A surface crowded with aspartate and glutamate poses a chemical problem: its carboxylates are well hydrated, and a binder that covers them has to replace the water they lose. The site considered here, on phosphoribosylglycinamide formyltransferase from Actinomycetes, is such a surface, with a few alanines, leucines and arginines among the acids. The binder is a helical minibinder of 65 residues.

Target sequence: MPHPIAFDDDDPLLGRVRTIALALPDATEVVAHGRPTFRCGKMFGTYGGSVKGGERHDQSVLFIPDDAERDALVDDPRFFLPAYVGVYGWLGLLLDKKTDWDEVAELLDASYRHVAPKKSLAKLPPL

Starting binder: MERERIRRMIELFLAGRYDELVEYFKELIKRGENSPAIRRVFRFLRRGQRENPDAYAALVRAALQ

All structures and outcomes described here come from computation, not from experiment.

At the start, binder helix 2 rests on target A68, E69 and A72, while arginines along helix 3 form salt bridges with target D66, E69, E103 and E106. Helix 4 meets target L127. Each candidate is made from the template, meaning the best design so far.

## Candidate 1: I29V/P36E

If the starting binder is mutated by I29V/P36E, it is predicted to bind more strongly. In helix 2, V29 keeps the isoleucine's contact with target A72. In helix 3, E36 replaces a proline that only grazed the target and brings negative charge near target E103 and E106, which hardly explains a gain. New salt bridges from binder R40 to target D100 and binder E51 to target R113 may compensate, although binder K26 loses target A68 and D71. This becomes the template.

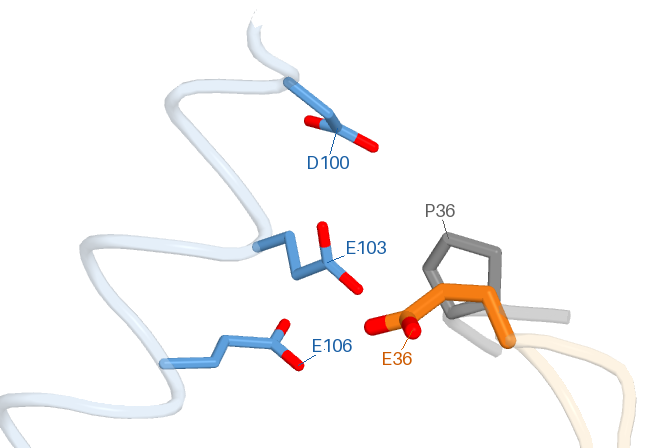
P36E beside target D100, E103 and E106, with the old side chain gray, the new one orange and target residues blue. Here and below, any dashes link polar atoms that lie close in one sampled model; the discussion ignores those that don't recur across predictions.

## Candidate 2: V22A/K30R

V22A/K30R on the binder: predicted binding is down against the template. Both sit in helix 2, where residue 22 only brushes target A68 and residue 30 has no stable partner, before or after. The cost may be indirect, since binder R39 stops packing against target E69 and L73, and binder R40 loses its bridge to D100. The template stands.

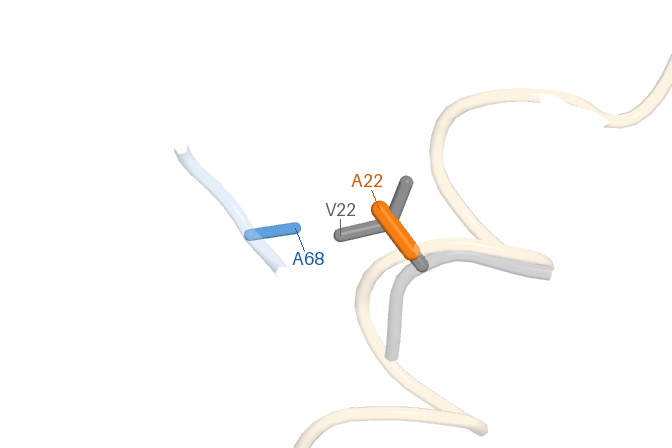
V22A beside target A68.

## Candidate 3: V22A/E36T/Q49E/L59K

The binder is changed by V22A/E36T/Q49E/L59K, and what follows is a predicted enhancement of binding. T36 removes the negative charge near target E103 and E106, a plausible benefit, though no mutation is isolated here. Binder A22 and E49 make no lasting contact, and K59 in helix 4 lies against target L127 as the leucine did. All four mutations are carried forward.

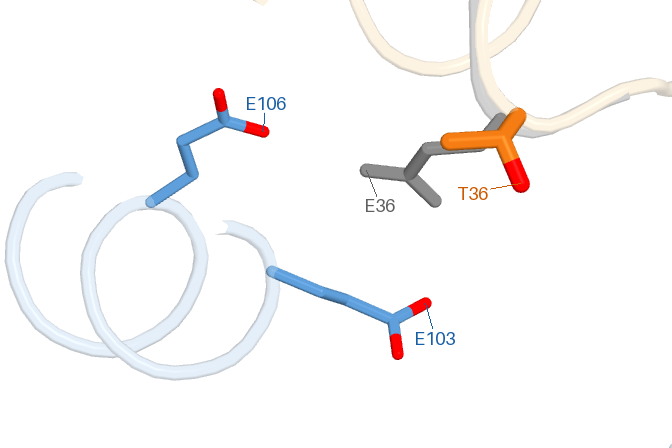
E36T beside target E103 and E106.

## Candidate 4: R39M/R43F/R50K/Y56R

If the template takes R39M/R43F/R50K/Y56R, it is expected to bind far less strongly. In the template, R39 bridges to target E69 and E103, R43 bridges to E69 and E106, R50 hydrogen-bonds to target H114, and Y56 touches L127. The variant cannot be placed reliably, so its contacts are unknown. A phenylalanine at 43 probably suits the surrounding carboxylates poorly, but the four effects cannot be separated.

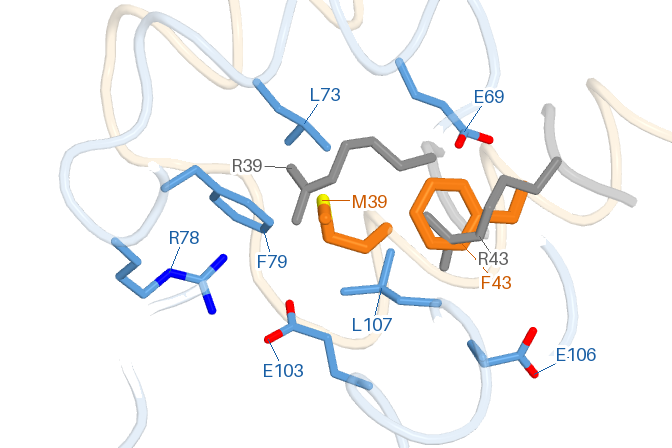
R39M/R43F among target residues including E69, L73, E103 and E106.

## Candidate 5: V29M

V29M on the binder: computed binding is about level with the template. Methionine rests on target A72 just as valine does, while binder R39 loses target L73 and binder R50 loses its hydrogen bond to H114. Position 29 appears to accept several nonpolar shapes without rewarding extra length. Valine stays.

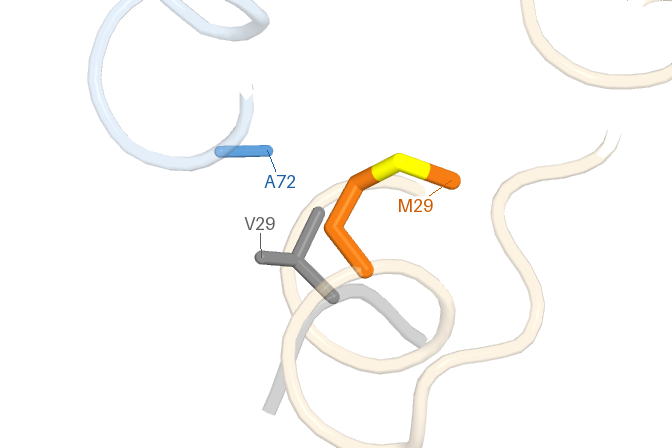
V29M beside target A72.

## Candidate 6: F25V/R50E

The mutations F25V/R50E bring a large predicted impairment of binding. The template's F25, in helix 2, covers target A68, E69 and A72, a span that valine is probably too small to fill. R50E replaces the partner of target H114 with an acid near an already acidic surface. Either could be responsible, and no dependable model of the complex emerges.

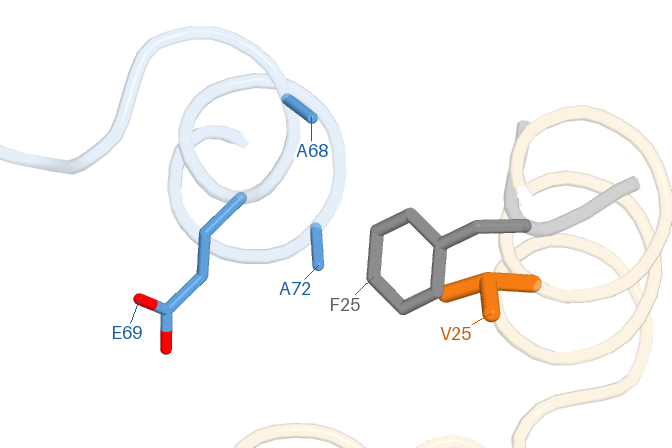
F25V beside target A68, E69 and A72.

## Candidate 7: K30R

With K30R alone, the binder is predicted to hold the target less strongly. Neither lysine nor arginine has a steady partner here, and the charge is unchanged, so local contacts do not explain the result. As in candidate 2, binder R39 loses its packing against target E69, which suggests that K30R contributed to that earlier decline. Lysine is kept.

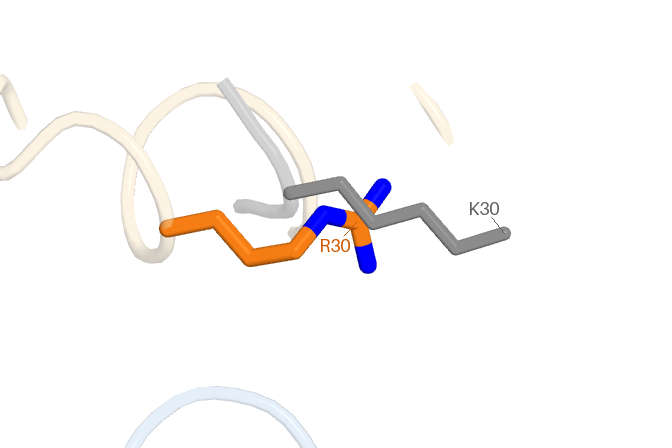
K30R, with no target residue near enough to be drawn.

## Candidate 8: M9L/V29I/R39S/N52D

M9L/V29I/R39S/N52D on the binder: predicted binding is far below the template's. Binder M9 in helix 1 and N52 in a loop have no regular target contacts, and V29I restores the starting residue over target A72. Serine is too short to reproduce the bridges from R39 to target E69 and E103. With four changes and no trustworthy bound structure, however, the cause remains open.

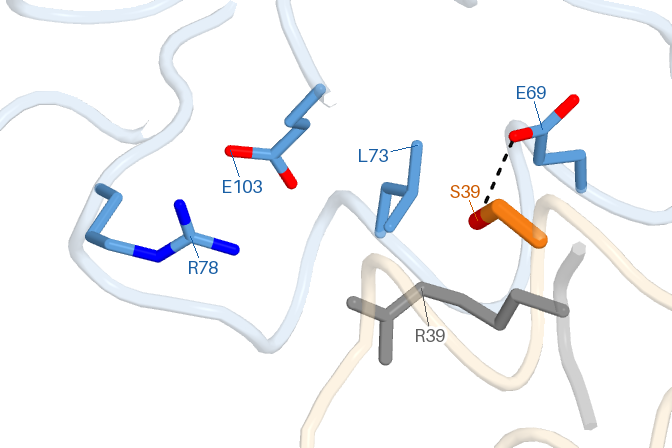
R39S beside target E69, L73, R78 and E103.

## Candidate 9: R39G/R43L/F44Q/R50I

Helix 3 is changed by R39G/R43L/F44Q/R50I, and a severe loss of predicted binding follows. Three arginines go at once, along with the ring of F44 that lies against target L127, and the variant finds no convincing placement. Removing so much positive charge opposite an acidic surface is a likely cost, but it says little about any single arginine.

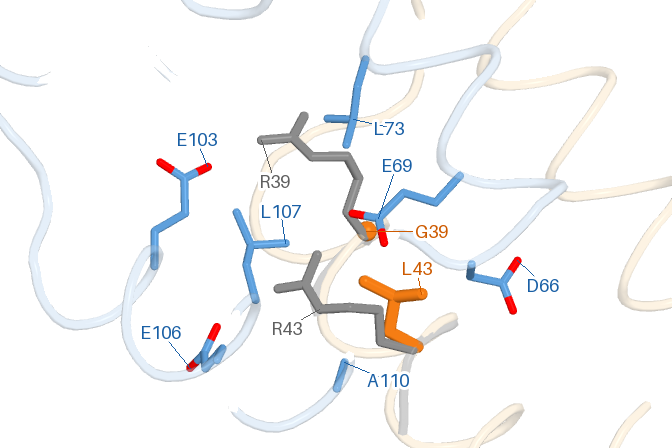
R43L and R39G laid onto the template's pose, near target residues including E69, E103, E106 and L107.

## Candidate 10: R39G

If the template is mutated by R39G alone, it is predicted to bind more strongly. The arginine bridged to target E69 and E103 and touched L73, but it also sat near the positive charge of target R78. Glycine makes no steady contact. Binder V29 now reaches target L73 and D75, and binder K26 moves from A68 to A72, although R43 loses its bridge to target E106 and R50 its hydrogen bond to H114.

A reasonable inference is that removing the side chain relieves repulsion and lets helix 2 settle more snugly, outweighing the lost bridges. Losing R39 is therefore unlikely to explain candidates 4, 8 and 9 by itself. R39G joins the template.

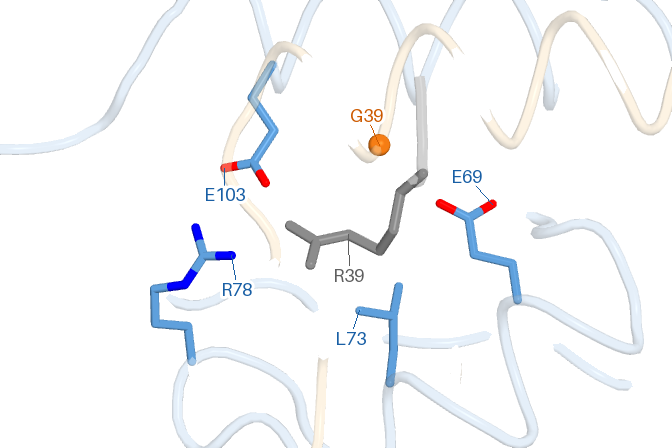
R39G beside target E69, L73, R78 and E103.

## Candidate 11: K30F

K30F on the binder: modelled binding is down against the new template. K30 now lies against target D75, which phenylalanine scarcely reaches. A flexible, positive side chain presumably suits that carboxylate better than an aromatic ring, though the earlier K30R result suggests that charge is not the whole explanation.

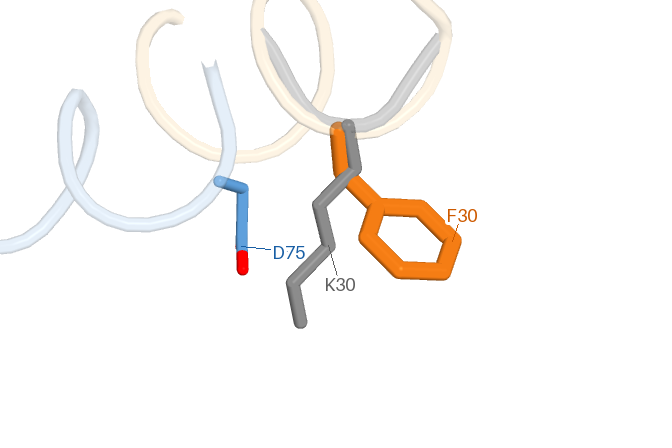
K30F beside target D75.

## Candidate 12: K26Q

The binder is changed by K26Q, and predicted binding is impaired. In helix 2, glutamine keeps the lysine's contact with target A72, adds packing against A68 and hydrogen-bonds to that residue's backbone. Meanwhile binder F25 loses A72, and binder V29 loses target L73 and D75. The local gain seems too small to repay the neighbours' poorer fit and the lost positive charge.

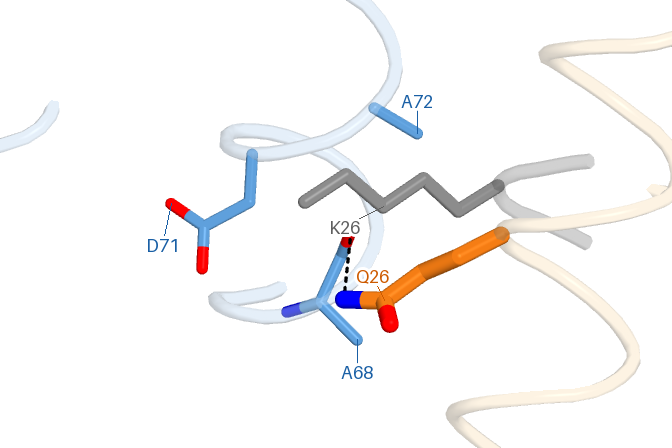
K26Q beside target A68, D71 and A72.

## Candidate 13: A22K/N34A/T36P/Y56V

Given A22K/N34A/T36P/Y56V, the binder is expected to bind less strongly. In the current template, loop residue N34 hydrogen-bonds to target D76, and T36 hydrogen-bonds to target D100 while touching D102 and E103. Alanine and proline give up both bonds, which may account for the decline, as may the lost bridge from binder R47 to target D109. Binder K22 gains packing against target A68, and V56 still meets L127.

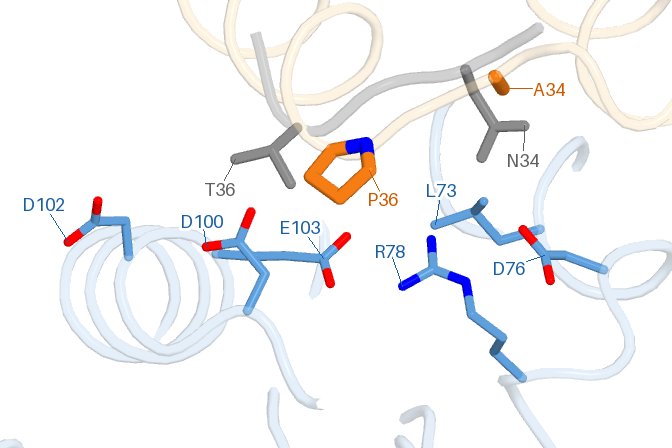
T36P and N34A near target residues including D76, R78, D100 and E103.

## Candidate 14: R46E

R46E on the binder: predicted binding falls steeply. In the template, this helix 3 arginine forms salt bridges with target D66 and D67. Glutamate would face both acids with a like charge, and the variant has no reliable bound arrangement. As a single mutation, this is good evidence that the position rejects an acid, although it cannot separate lost attraction from added repulsion.

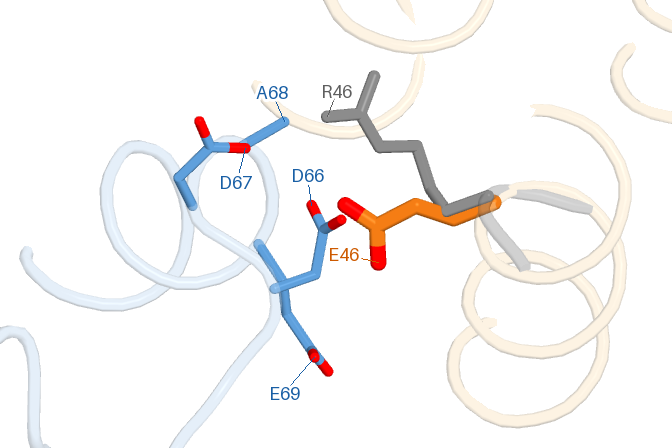
R46E laid onto the template's pose, beside target D66, D67, A68 and E69.

## Candidate 15: A22V/T36I/R46K/R47P

The binder is changed by A22V/T36I/R46K/R47P, with a large predicted impairment as the result. V22 gains contact with target A68, but I36 loses the hydrogen bond to target D100, and K46 bridges only to D66. P47 gives up the arginine's bridge to target D109 and, lacking a backbone NH, may distort helix 3. Several of these losses could add together.

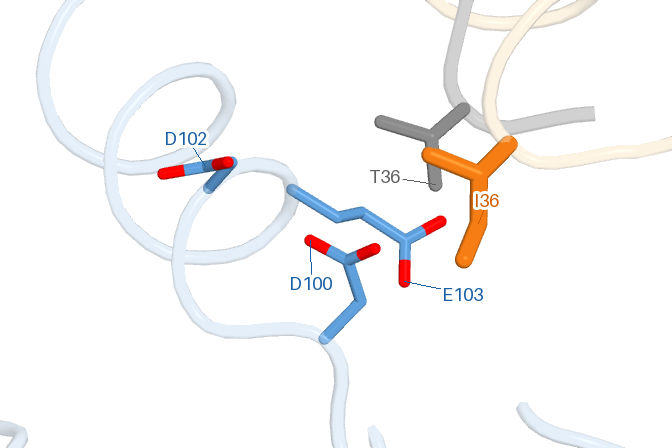
T36I beside target D100, D102 and E103.

## Candidate 16: R46E/Y56F

If the template takes R46E/Y56F, it is predicted to bind far less strongly. Again no credible complex is found. Y56F keeps an aromatic ring at the position facing target L127, whereas R46E reverses the charge facing D66 and D67. Candidate 14 shows that the reversal suffices for such a drop, so little is learned about Y56F.

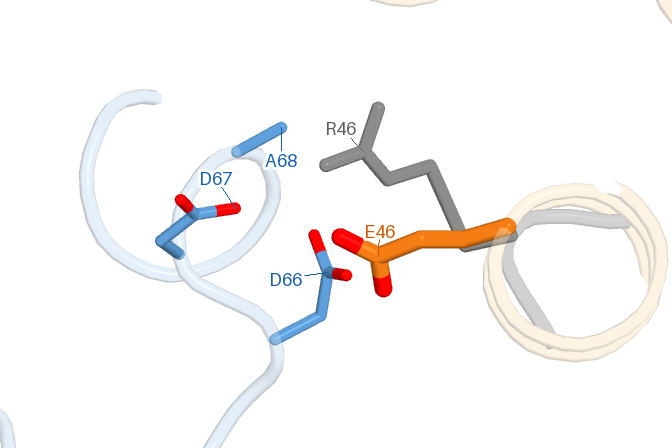
R46E laid onto the template's pose, beside target D66, D67 and A68.

## Candidate 17: A22V/T36P/G39R/K59R

A22V/T36P/G39R/K59R on the binder: computed binding is down against the template. The restored R39 bridges to target E103 but again approaches R78. The binder shifts, and its K26 and V29 lose the very contacts gained in candidate 10. That fits the idea that arginine crowds this spot, though P36 also loses the threonine's contacts around target D100. Binder residues 22 and 59 interact much as before.

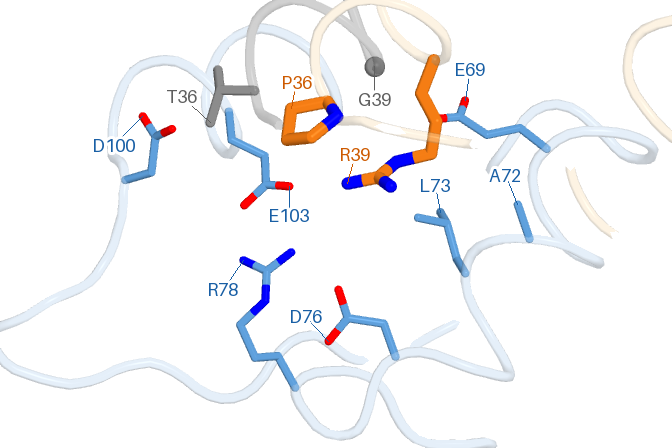
G39R and T36P near target residues including L73, R78, D100 and E103.

## What this target asks of a binder

The best design is candidate 10, which carries V22A/I29V/P36T/R39G/Q49E/L59K relative to the start and is predicted to bind far more strongly, in a confidently modelled complex.

Final binder: MERERIRRMIELFLAGRYDELAEYFKELVKRGENSTAIGRVFRFLRRGERENPDAYAAKVRAALQ

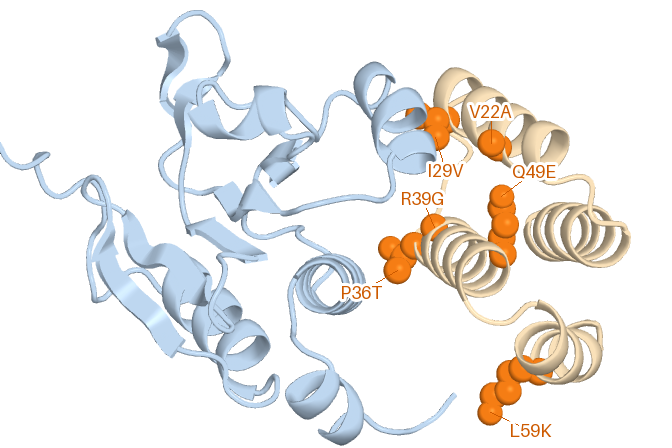
The final complex, with the target pale blue, the binder pale orange and side chains that differ from the start as orange spheres.

The predictions favor arginines along binder helix 3 where they meet target acids. The clearest case is R46, opposite D66 and D67. The final model also pairs binder R40 with target E106, R43 with E69, R47 with D109 and R50 with D66, though none of these is tested alone. Position 39, near target R78, does better with glycine than with arginine, despite the salt bridges that arginine offers.

Around these charges, the favored design uses nonpolar F25 and V29 to cover the target helix around A72, with lysines at 26 and 30 beside them. Binder F42 rests on target A68 and E69, while F44, Y56 and K59 gather around L127. Small, neutral hydrogen-bond donors appear to suit binder positions 34 and 36, facing target D76 and D100.

The predictions argue against an acid at 46, glutamine at 26, and arginine or phenylalanine at 30. Less directly, they discourage shrinking F25, making 43 hydrophobic or putting proline at 47. On this surface, a salt bridge or hydrogen bond seems worth having only when the neighbouring residues can keep their fit.